# Shaping a nanobody against a DUF4261 protein

The target was a DUF4261 domain-containing protein from Streptosporangiales; the sequence used may represent just one domain.

Target sequence: MTAQHPHPIAEHPHPIAERPHPMSAAALLRSGATAVKNESSGIAHGRDRWLALADQAADLTDEGLAEVTDEDLAGALVAAWVKRPIHDGQVLYSCGMHLLGAPEVEIEVGAAPPAKAELPELVAHLDTLAIYLLTDPRAEEIEDGAGFRMTEDAPRWSLRTGPCDRYDEDDLFFNPYGYVRLTPAP

Starting nanobody, numbered sequentially along the chain: QVQLVESGGGPVEAGGSLRLSCAASGRISFSYYLAWFRQAPGKEREFLSVLDFVGDIISIADSVKGRFTMSRDPAKITVYLQMNGLKPEDTAVYYCAAGVPLYDIRGKPTFYFEDWGQGTQVTVSS

Backbone model:
Amino acid sequence: MTAQHPHPIAEHPHPIAERPHPMSAAALLRSGATAVKNESSGIAHGRDRWLALADQAADLTDEGLAEVTDEDLAGALVAAWVKRPIHDGQVLYSCGMHLLGAPEVEIEVGAAPPAKAELPELVAHLDTLAIYLLTDPRAEEIEDGAGFRMTEDAPRWSLRTGPCDRYDEDDLFFNPYGYVRLTPAP
Amino acid sequence: QVQLVESGGGPVEAGGSLRLSCAASGRISFSYYLAWFRQAPGKEREFLSVLDFVGDIISIADSVKGRFTMSRDPAKITVYLQMNGLKPEDTAVYYCAAGVPLYDIRGKPTFYFEDWGQGTQVTVSS
Repeated sequence: MTAQHPHPIAEHPHPIAERPHPMSAAALLRSGATAVKNESSGIAHGRDRWLALADQAADLTDEGLAEVTDEDLAGALVAAWVKRPIHDGQVLYSCGMHLLGAPEVEIEVGAAPPAKAELPELVAHLDTLAIYLLTDPRAEEIEDGAGFRMTEDAPRWSLRTGPCDRYDEDDLFFNPYGYVRLTPAP
Repeated sequence: QVQLVESGGGPVEAGGSLRLSCAASGRISFSYYLAWFRQAPGKEREFLSVLDFVGDIISIADSVKGRFTMSRDPAKITVYLQMNGLKPEDTAVYYCAAGVPLYDIRGKPTFYFEDWGQGTQVTVSS
């Protein structure tokens, strides 16, 4: 399958580390369904959205016609659980990746709000990084200063990593996995 | 580069119903919100409703509450506008739009719709 479709590429100094098998579509569904069962009725709205996504994926099971990719499922989870983009005056960032076991995704935009016409592409970059963090086994090896490309032929970004400094450790929004920030490459 | 194509418009008698469709194609992120607008002759474009990617209605205009409902096909990027109890003042070109939100640090969104369809005419006769 040497498709022409672009894939995110992070520039790592190391080969892909040995990881547990990537999360399958069924595993993502079961993880989400378990979370819904463990929450009180106070998340009924989130529960309904979650169950709708699980029903969509279940119609395309691995044993049937498994056309739903891990990336599609990761994208649906990000859409369901992650608020983005949030602008803090210099950075567009996400809140909710901690629920999926990953760092928040960020992109540096400077002091002015991005132009309206630029916003969809910036959000697409955030989503590409989020899906990479959730699906690619090499994501755990990202180091501060590593390169990243949205596709093999796309312009290079520089990644900055760090601990969560937006929320205190006892805040519901605290992300123990920190953040990964897209910055312009030199 | 999102392309939006509306369909389902046409003439209808007052009190009648129509269902509009909007098919989206191209490079659509999971962050895209889909919305319906309309523009009556001689008036400014009016917001009607917005849906998030998973099908939750975020907002609907008071002028059509109770008569119009918005829904999404869960298997694809298609949204519908079900219009019931149509009145002559509902006569307009109906537009589908796609865009993304921008949140401030308090979580308050501003919605920006940069991609628009060409519209479908709805004409309600008395």

The site on the target combined helical surfaces, including G75 to A80 and L119 to I131, with a short strand, P85 to H87. Charged target residues such as R49, K83, R84 and D88 accompanied the nonpolar patches.

All structures and outcomes were computed rather than measured, so each change in binding was a prediction. Each variant was made from the best design so far, called the template, and compared with it. Substitutions always refer to the nanobody.

## 1. R27→L/S29→R/L102→Y/I105→P

In CDR1, R27 had no steady partner and S29 grazed target D127; in CDR3, L102 rested on target L119 and I105 on target D88. The variant scored far below the template.

R29 formed a salt bridge with target D72, Y102 added a hydrogen bond to target H87, and P105 met target I86, while binder D56 lost its packing against target R49. New contacts were not enough, perhaps because tyrosine or proline strained CDR3.

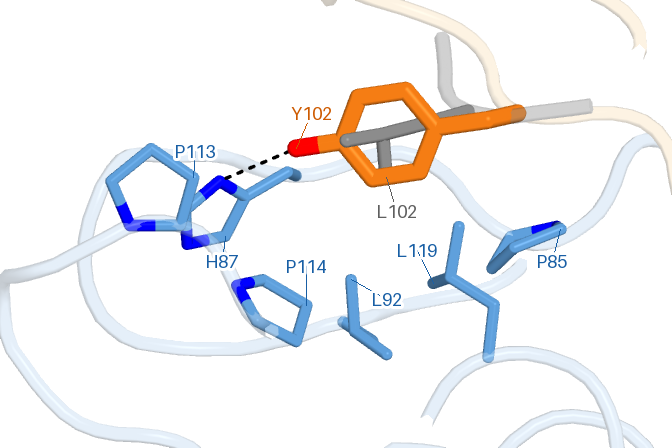
L102→Y, with the old side chain gray, the new one orange, and target residues including P85, H87 and L119 blue. The close-ups each come from a single predicted structure, whose polar contacts are dashed; the text counts only contacts that most of the models share.

## 2. R27→M/S29→Y/L102→G/D104→E

Binder R27 was free of the target, S29 grazed its D127, L102 lay against its L119, and D104 brushed its I86 and H87. This combination scored far below the template.

It could not be placed reliably. Glycine may have removed useful hydrophobic contact and loosened the loop, although its effect was not isolated.

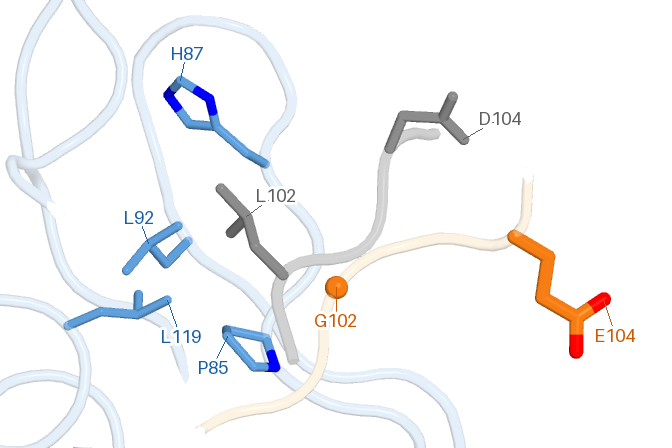
L102→G/D104→E laid onto the template's pose, near target P85, H87, L92 and L119.

## 3. R27→H/Y32→R/Y103→Q/Y112→W

Binder Y103 lay along target K83 to I86, pairing its backbone with P85 and H87. Binder Y112 contacted target K116 and L119, Y32 skimmed target P120, and R27 had no partner. The result was far below the template.

No dependable arrangement emerged. Losing the broad ring at position 103 was one plausible cause.

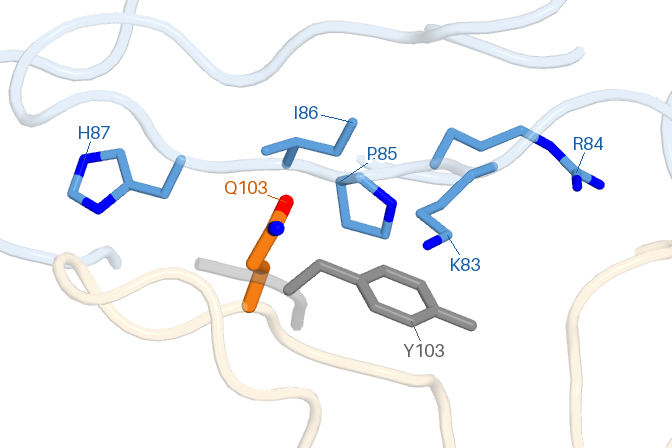
Y103→Q laid onto the template's pose, beside target K83 to H87.

## 4. V100→F/Y103→N

Binder V100 sat against target L119, P120 and V123, while Y103 followed the target strand. The pair scored far below the template.

The modelled position was uncertain. Phenylalanine may have crowded the helix, asparagine may have covered the strand poorly, or both.

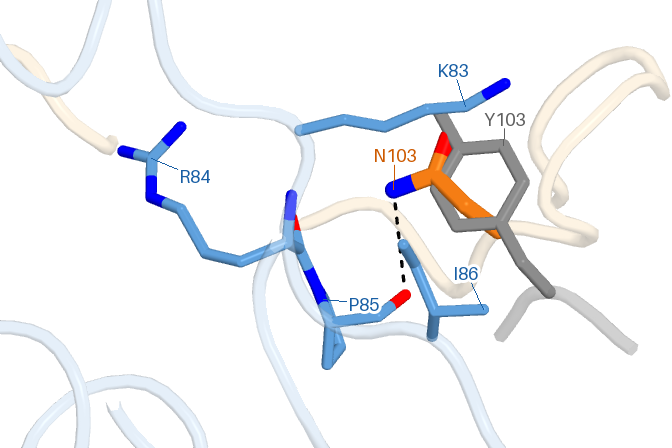
Y103→N beside target K83, R84, P85 and I86.

## 5. Y32→T/P101→V

Both old residues made only glancing contacts: Y32 with target P120, and P101 with target R84, P85 and L119. This variant scored above the template and replaced it.

T32 had no steady contact, V101 still brushed target R84 and P85, and binder F30 gained packing against target I131. Removing a bulky ring or a rigid proline possibly let neighboring residues settle.

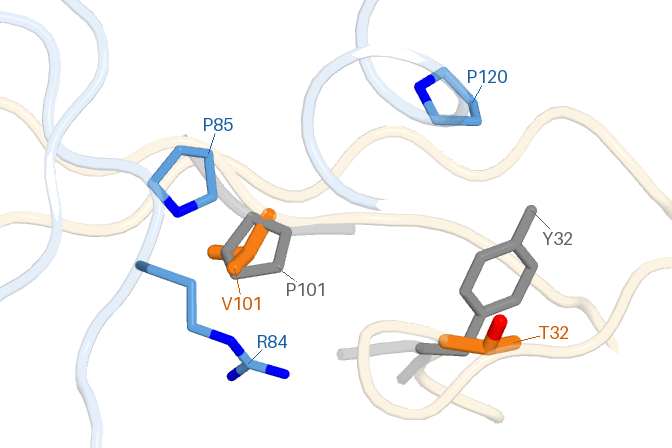
Y32→T/P101→V near target R84, P85 and P120.

## 6. D52→Q/D104→Q

Binder D52 made no lasting contact, and D104 had only skirted the target strand. Replacing both put the variant far below the template.

There was no trustworthy placement, and the old contacts did not explain the loss. One or both aspartates may have supported the nanobody's own loop shapes.

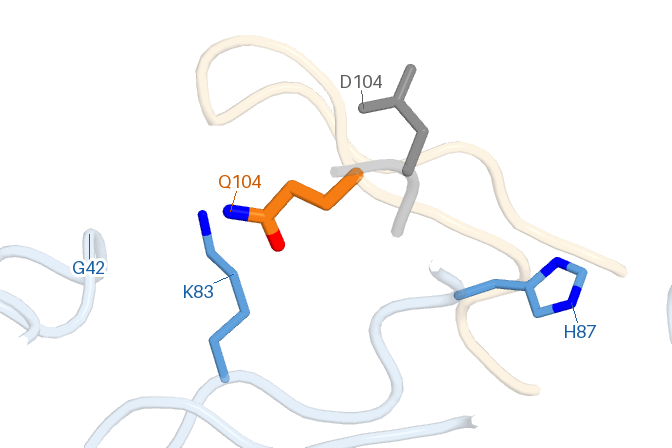
D104→Q laid onto the template's pose, near target G42, K83 and H87.

## 7. D56→T/I58→R

In CDR2, D56 made a hydrogen bond to target H45 and a salt bridge with target R49, whereas I58 had no steady partner. The variant scored above the template, and both substitutions were kept.

T56 simply packed against target R49, and R58 made no lasting contact, leaving the gain unexplained. In general, an exposed salt bridge can contribute little because its charges must give up contact with water.

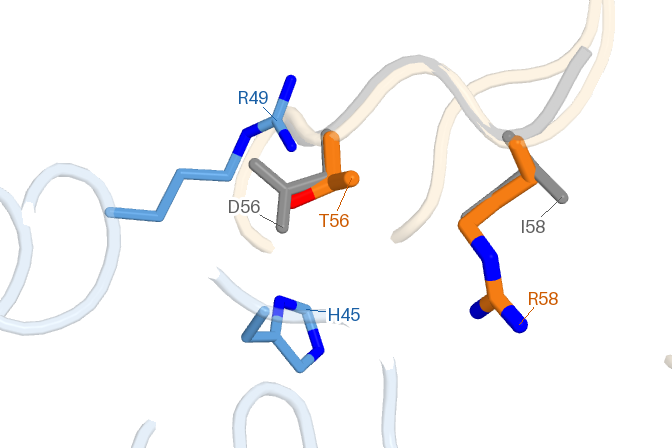
D56→T/I58→R near target H45 and R49.

## 8. T56→E/V100→Y/L102→V/D104→H

Binder T56 touched target R49, V100 and L102 together covered target P85, L119 and P120, and D104 grazed the strand. These substitutions scored far below the template.

E56 restored the salt bridge, and binder V54 gained target A79. However, Y100 retained only target P120 and V102 only target L119, while H104 brushed target H87. Poorer hydrophobic fit probably outweighed the additions.

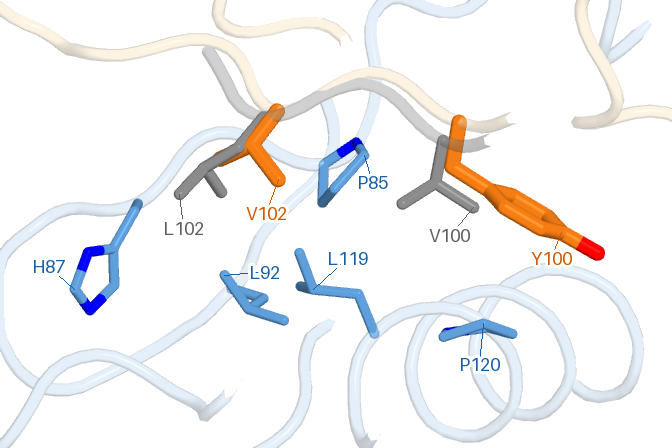
V100→Y/L102→V among target P85, H87, L92, L119 and P120.

## 9. S29→L/F30→I/I57→V/I105→R

Binder F30 lay against target D72, G75, A76 and I131, with a backbone hydrogen bond to R84. Binder I105 touched target D88; S29 and I57 lacked steady contacts. Scoring above the template, this variant took its place.

I30 kept the backbone bond and nestled against target G75, V78 and D127. L29 grazed target P120 and A124, and R105 stayed on target D88. Binder R27 gained a salt bridge with target E121, while S31 lost its hydrogen bond to target D127. CDR1 may have seated better, but no single substitution could be credited.

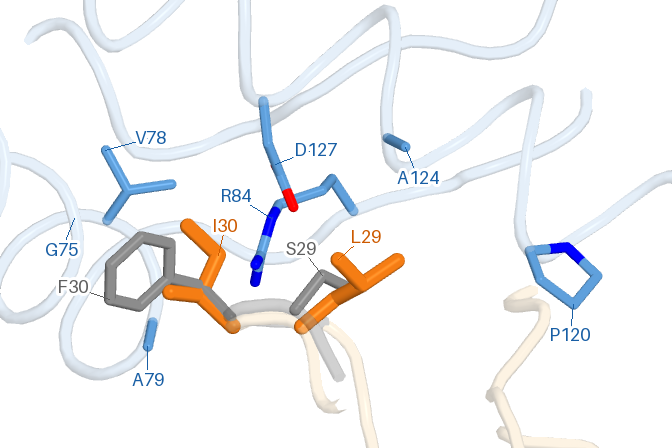
S29→L/F30→I near target G75, V78, R84, P120, A124 and D127.

## 10. L29→F/I30→F

Binder L29 lightly touched target P120 and A124, and I30 occupied the patch around target V78. With both made aromatic, the design scored below the template.

F29 packed against target A124, and binder S31 gained a backbone hydrogen bond to target D127. F30 reached target A3, H5, D72, G75 and I131 but lost V78 and the R84 bond, suggesting that the rings displaced the loop.

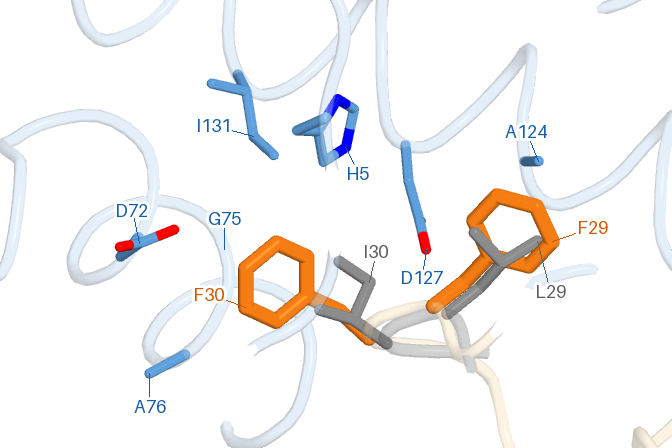
L29→F/I30→F near target H5, D72, G75, A124 and I131.

## 11. D52→P/Y103→F

Binder D52 now grazed target A79, while Y103 lined the target strand. The variant came in below the template.

F103 preserved the tyrosine's contacts, and P52 had none that lasted. Elsewhere, CDR2 packing shifted, binder R58 approached the like-charged target R49, and I30 lost its bond to target R84. This pointed toward distortion by proline, without excluding a role for the missing hydroxyl.

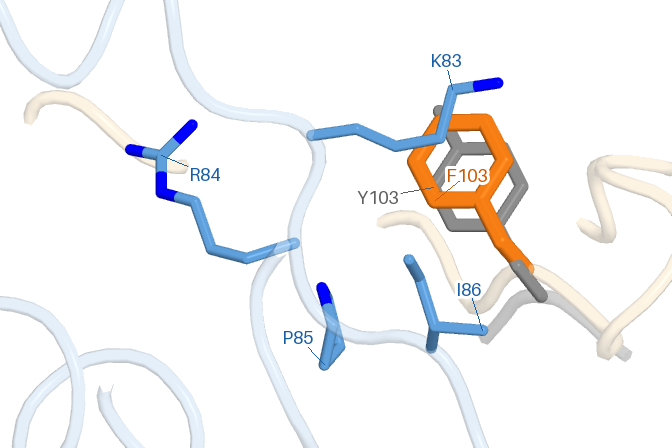
Y103→F alongside target K83 to I86.

## 12. V101→D/Y103→D

Binder V101 skimmed target R84 and P85, where Y103 also packed. Two aspartates here scored far below the template.

D101 formed a salt bridge with target K83, and binder R105 gained strand contacts. D103 kept the backbone pairing but lost packing against target R84 and P85. Placing charges against a partly nonpolar surface was probably costly.

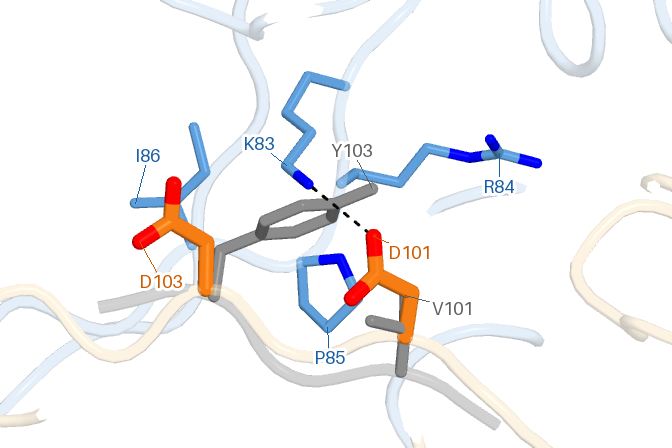
V101→D/Y103→D beside target K83, R84, P85 and I86.

## 13. G107→S/E114→T

Binder G107 just reached target K83, as E114 did target K116. The variant scored about level with the template and was not carried forward.

S107 added a hydrogen bond to target K83, while T114 remained marginal. The new bond probably offered little over bonding to water.

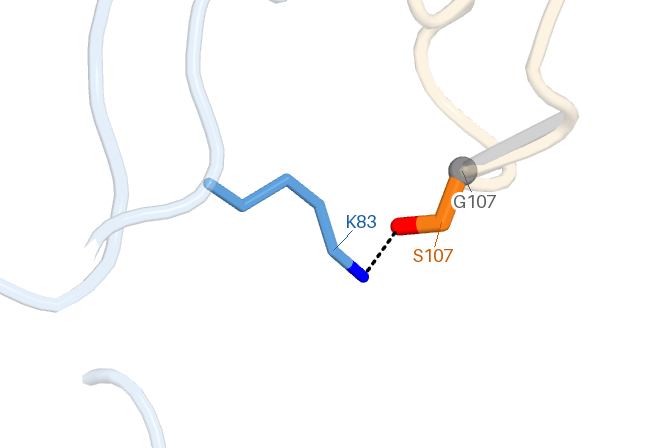
G107→S next to target K83.

## 14. Y103→S/R105→N

Binder Y103 covered target K83 to I86, and R105 leaned on target D88. This pair scored below the template.

S103 retained the backbone pairing but packed only against target I86. N105 traded target D88 for a backbone bond with target H87. Backbone bonds apparently could not make up for lost side-chain contact.

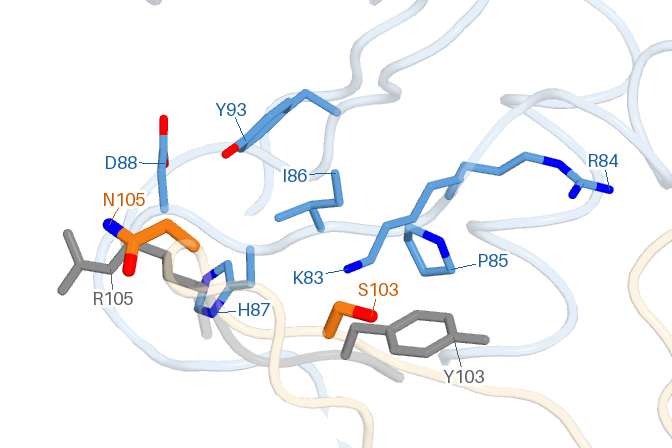
Y103→S/R105→N near target K83 to D88 and Y93.

## 15. R27→L/I30→V

Binder R27 paired with target E121, and I30 touched target G75, V78 and D127. The variant fell below the template.

L27 made no steady contact, and the shorter V30 no longer packed against target V78, although its backbone bond survived. Either loss could have accounted for the decline.

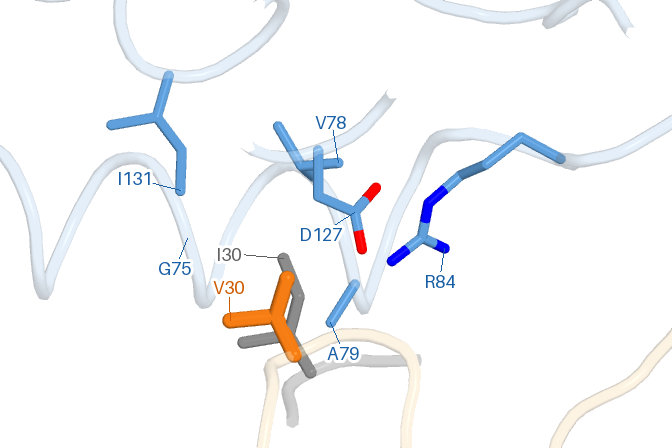
I30→V among target G75, V78, R84 and D127.

## 16. R27→L/I30→D/Y103→I/Y112→L

These binder positions held, respectively, the target's E121, V78 patch, strand, and K116 with L119. Together the substitutions scored far below the template.

The complex could not be modelled with confidence. Disturbing several anchors at once, including putting a charge beside target V78, was a likely cause.

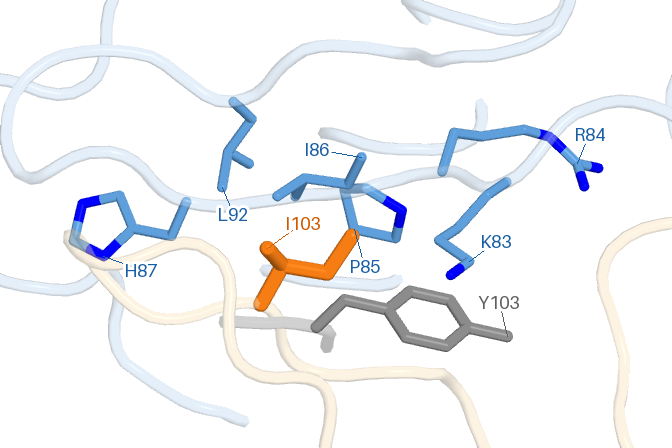
Y103→I laid onto the template's pose, beside target K83 to H87 and L92.

## 17. L102→I/Y103→N

Binder L102 bridged target P85 and L119, next to Y103 on the strand. The outcome was below the template.

I102 additionally reached target L92, and binder S31 gained hydrogen bonds to target R84 and D127. N103 kept the pairing and added a bond to the backbone of target P85, but lost packing there and on R84. Binder V54 also lost target A76. The polar gains seemingly did not repay the lost packing.

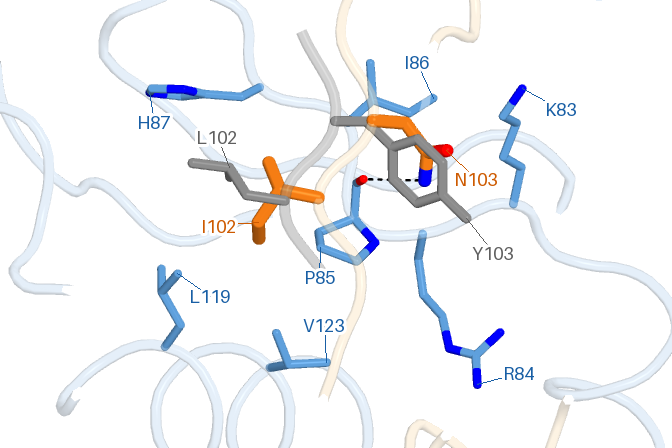
L102→I/Y103→N near target K83 to H87, L119 and V123.

## 18. I30→M/L102→K

Binder I30 sat by target V78, and L102 against target P85 and L119. This variant scored far below the template.

Its placement was unreliable. Lysine's charge probably suited the nonpolar patch poorly, though flexible methionine may also have contributed.

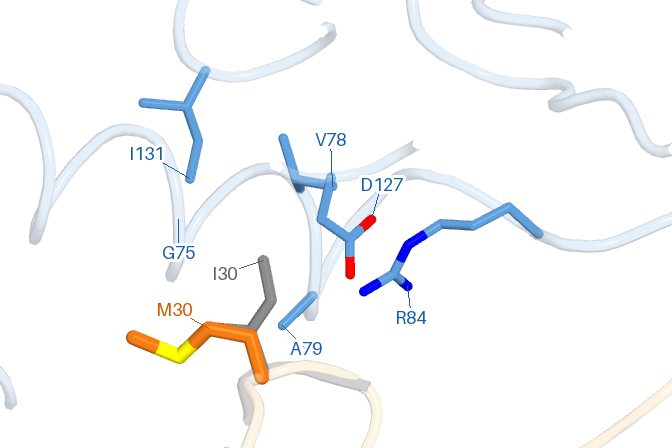
I30→M laid onto the template's pose, near target G75, V78, R84 and D127.

## What the target wanted from a binder

The best design was variant 9, carrying S29→L/F30→I/Y32→T/D56→T/I57→V/I58→R/P101→V/I105→R. It scored far above the start, with a confidently predicted interface.

Final sequence: QVQLVESGGGPVEAGGSLRLSCAASGRILISTYLAWFRQAPGKEREFLSVLDFVGTVRSIADSVKGRFTMSRDPAKITVYLQMNGLKPEDTAVYYCAAGVVLYDRRGKPTFYFEDWGQGTQVTVSS

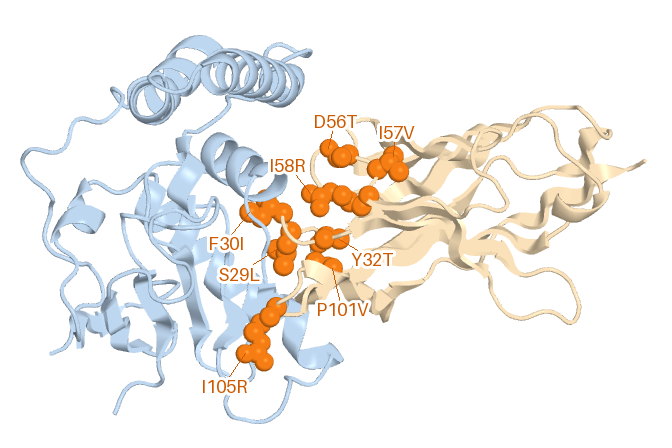
The final complex, with the target pale blue, the nanobody pale orange, and side chains differing from the start as orange spheres.

The predictions favored a CDR3 that paired its backbone with target P85 and H87 and laid Y103 across target K83 to I86. Beside it, aliphatic V100 and L102 and aromatic Y112 gathered around target L119, while R105 rested on target D88. Every variant altering binder position 100, 102, 103 or 104 scored below its template, although each included other substitutions.

In CDR1, the predictions favored I30 reaching target V78, with R27 opposite target E121. In CDR2, hydrophobic F53 and V54 covered target L53, A76, A79 and A80, and position 56 did not need a charge.

They argued against charges on the nonpolar patches, large rings at binder position 100, and exchanging packing for extra polar bonds. They also suggested caution with binder D52 and D104, which hardly met the target but may have supported the loops that did.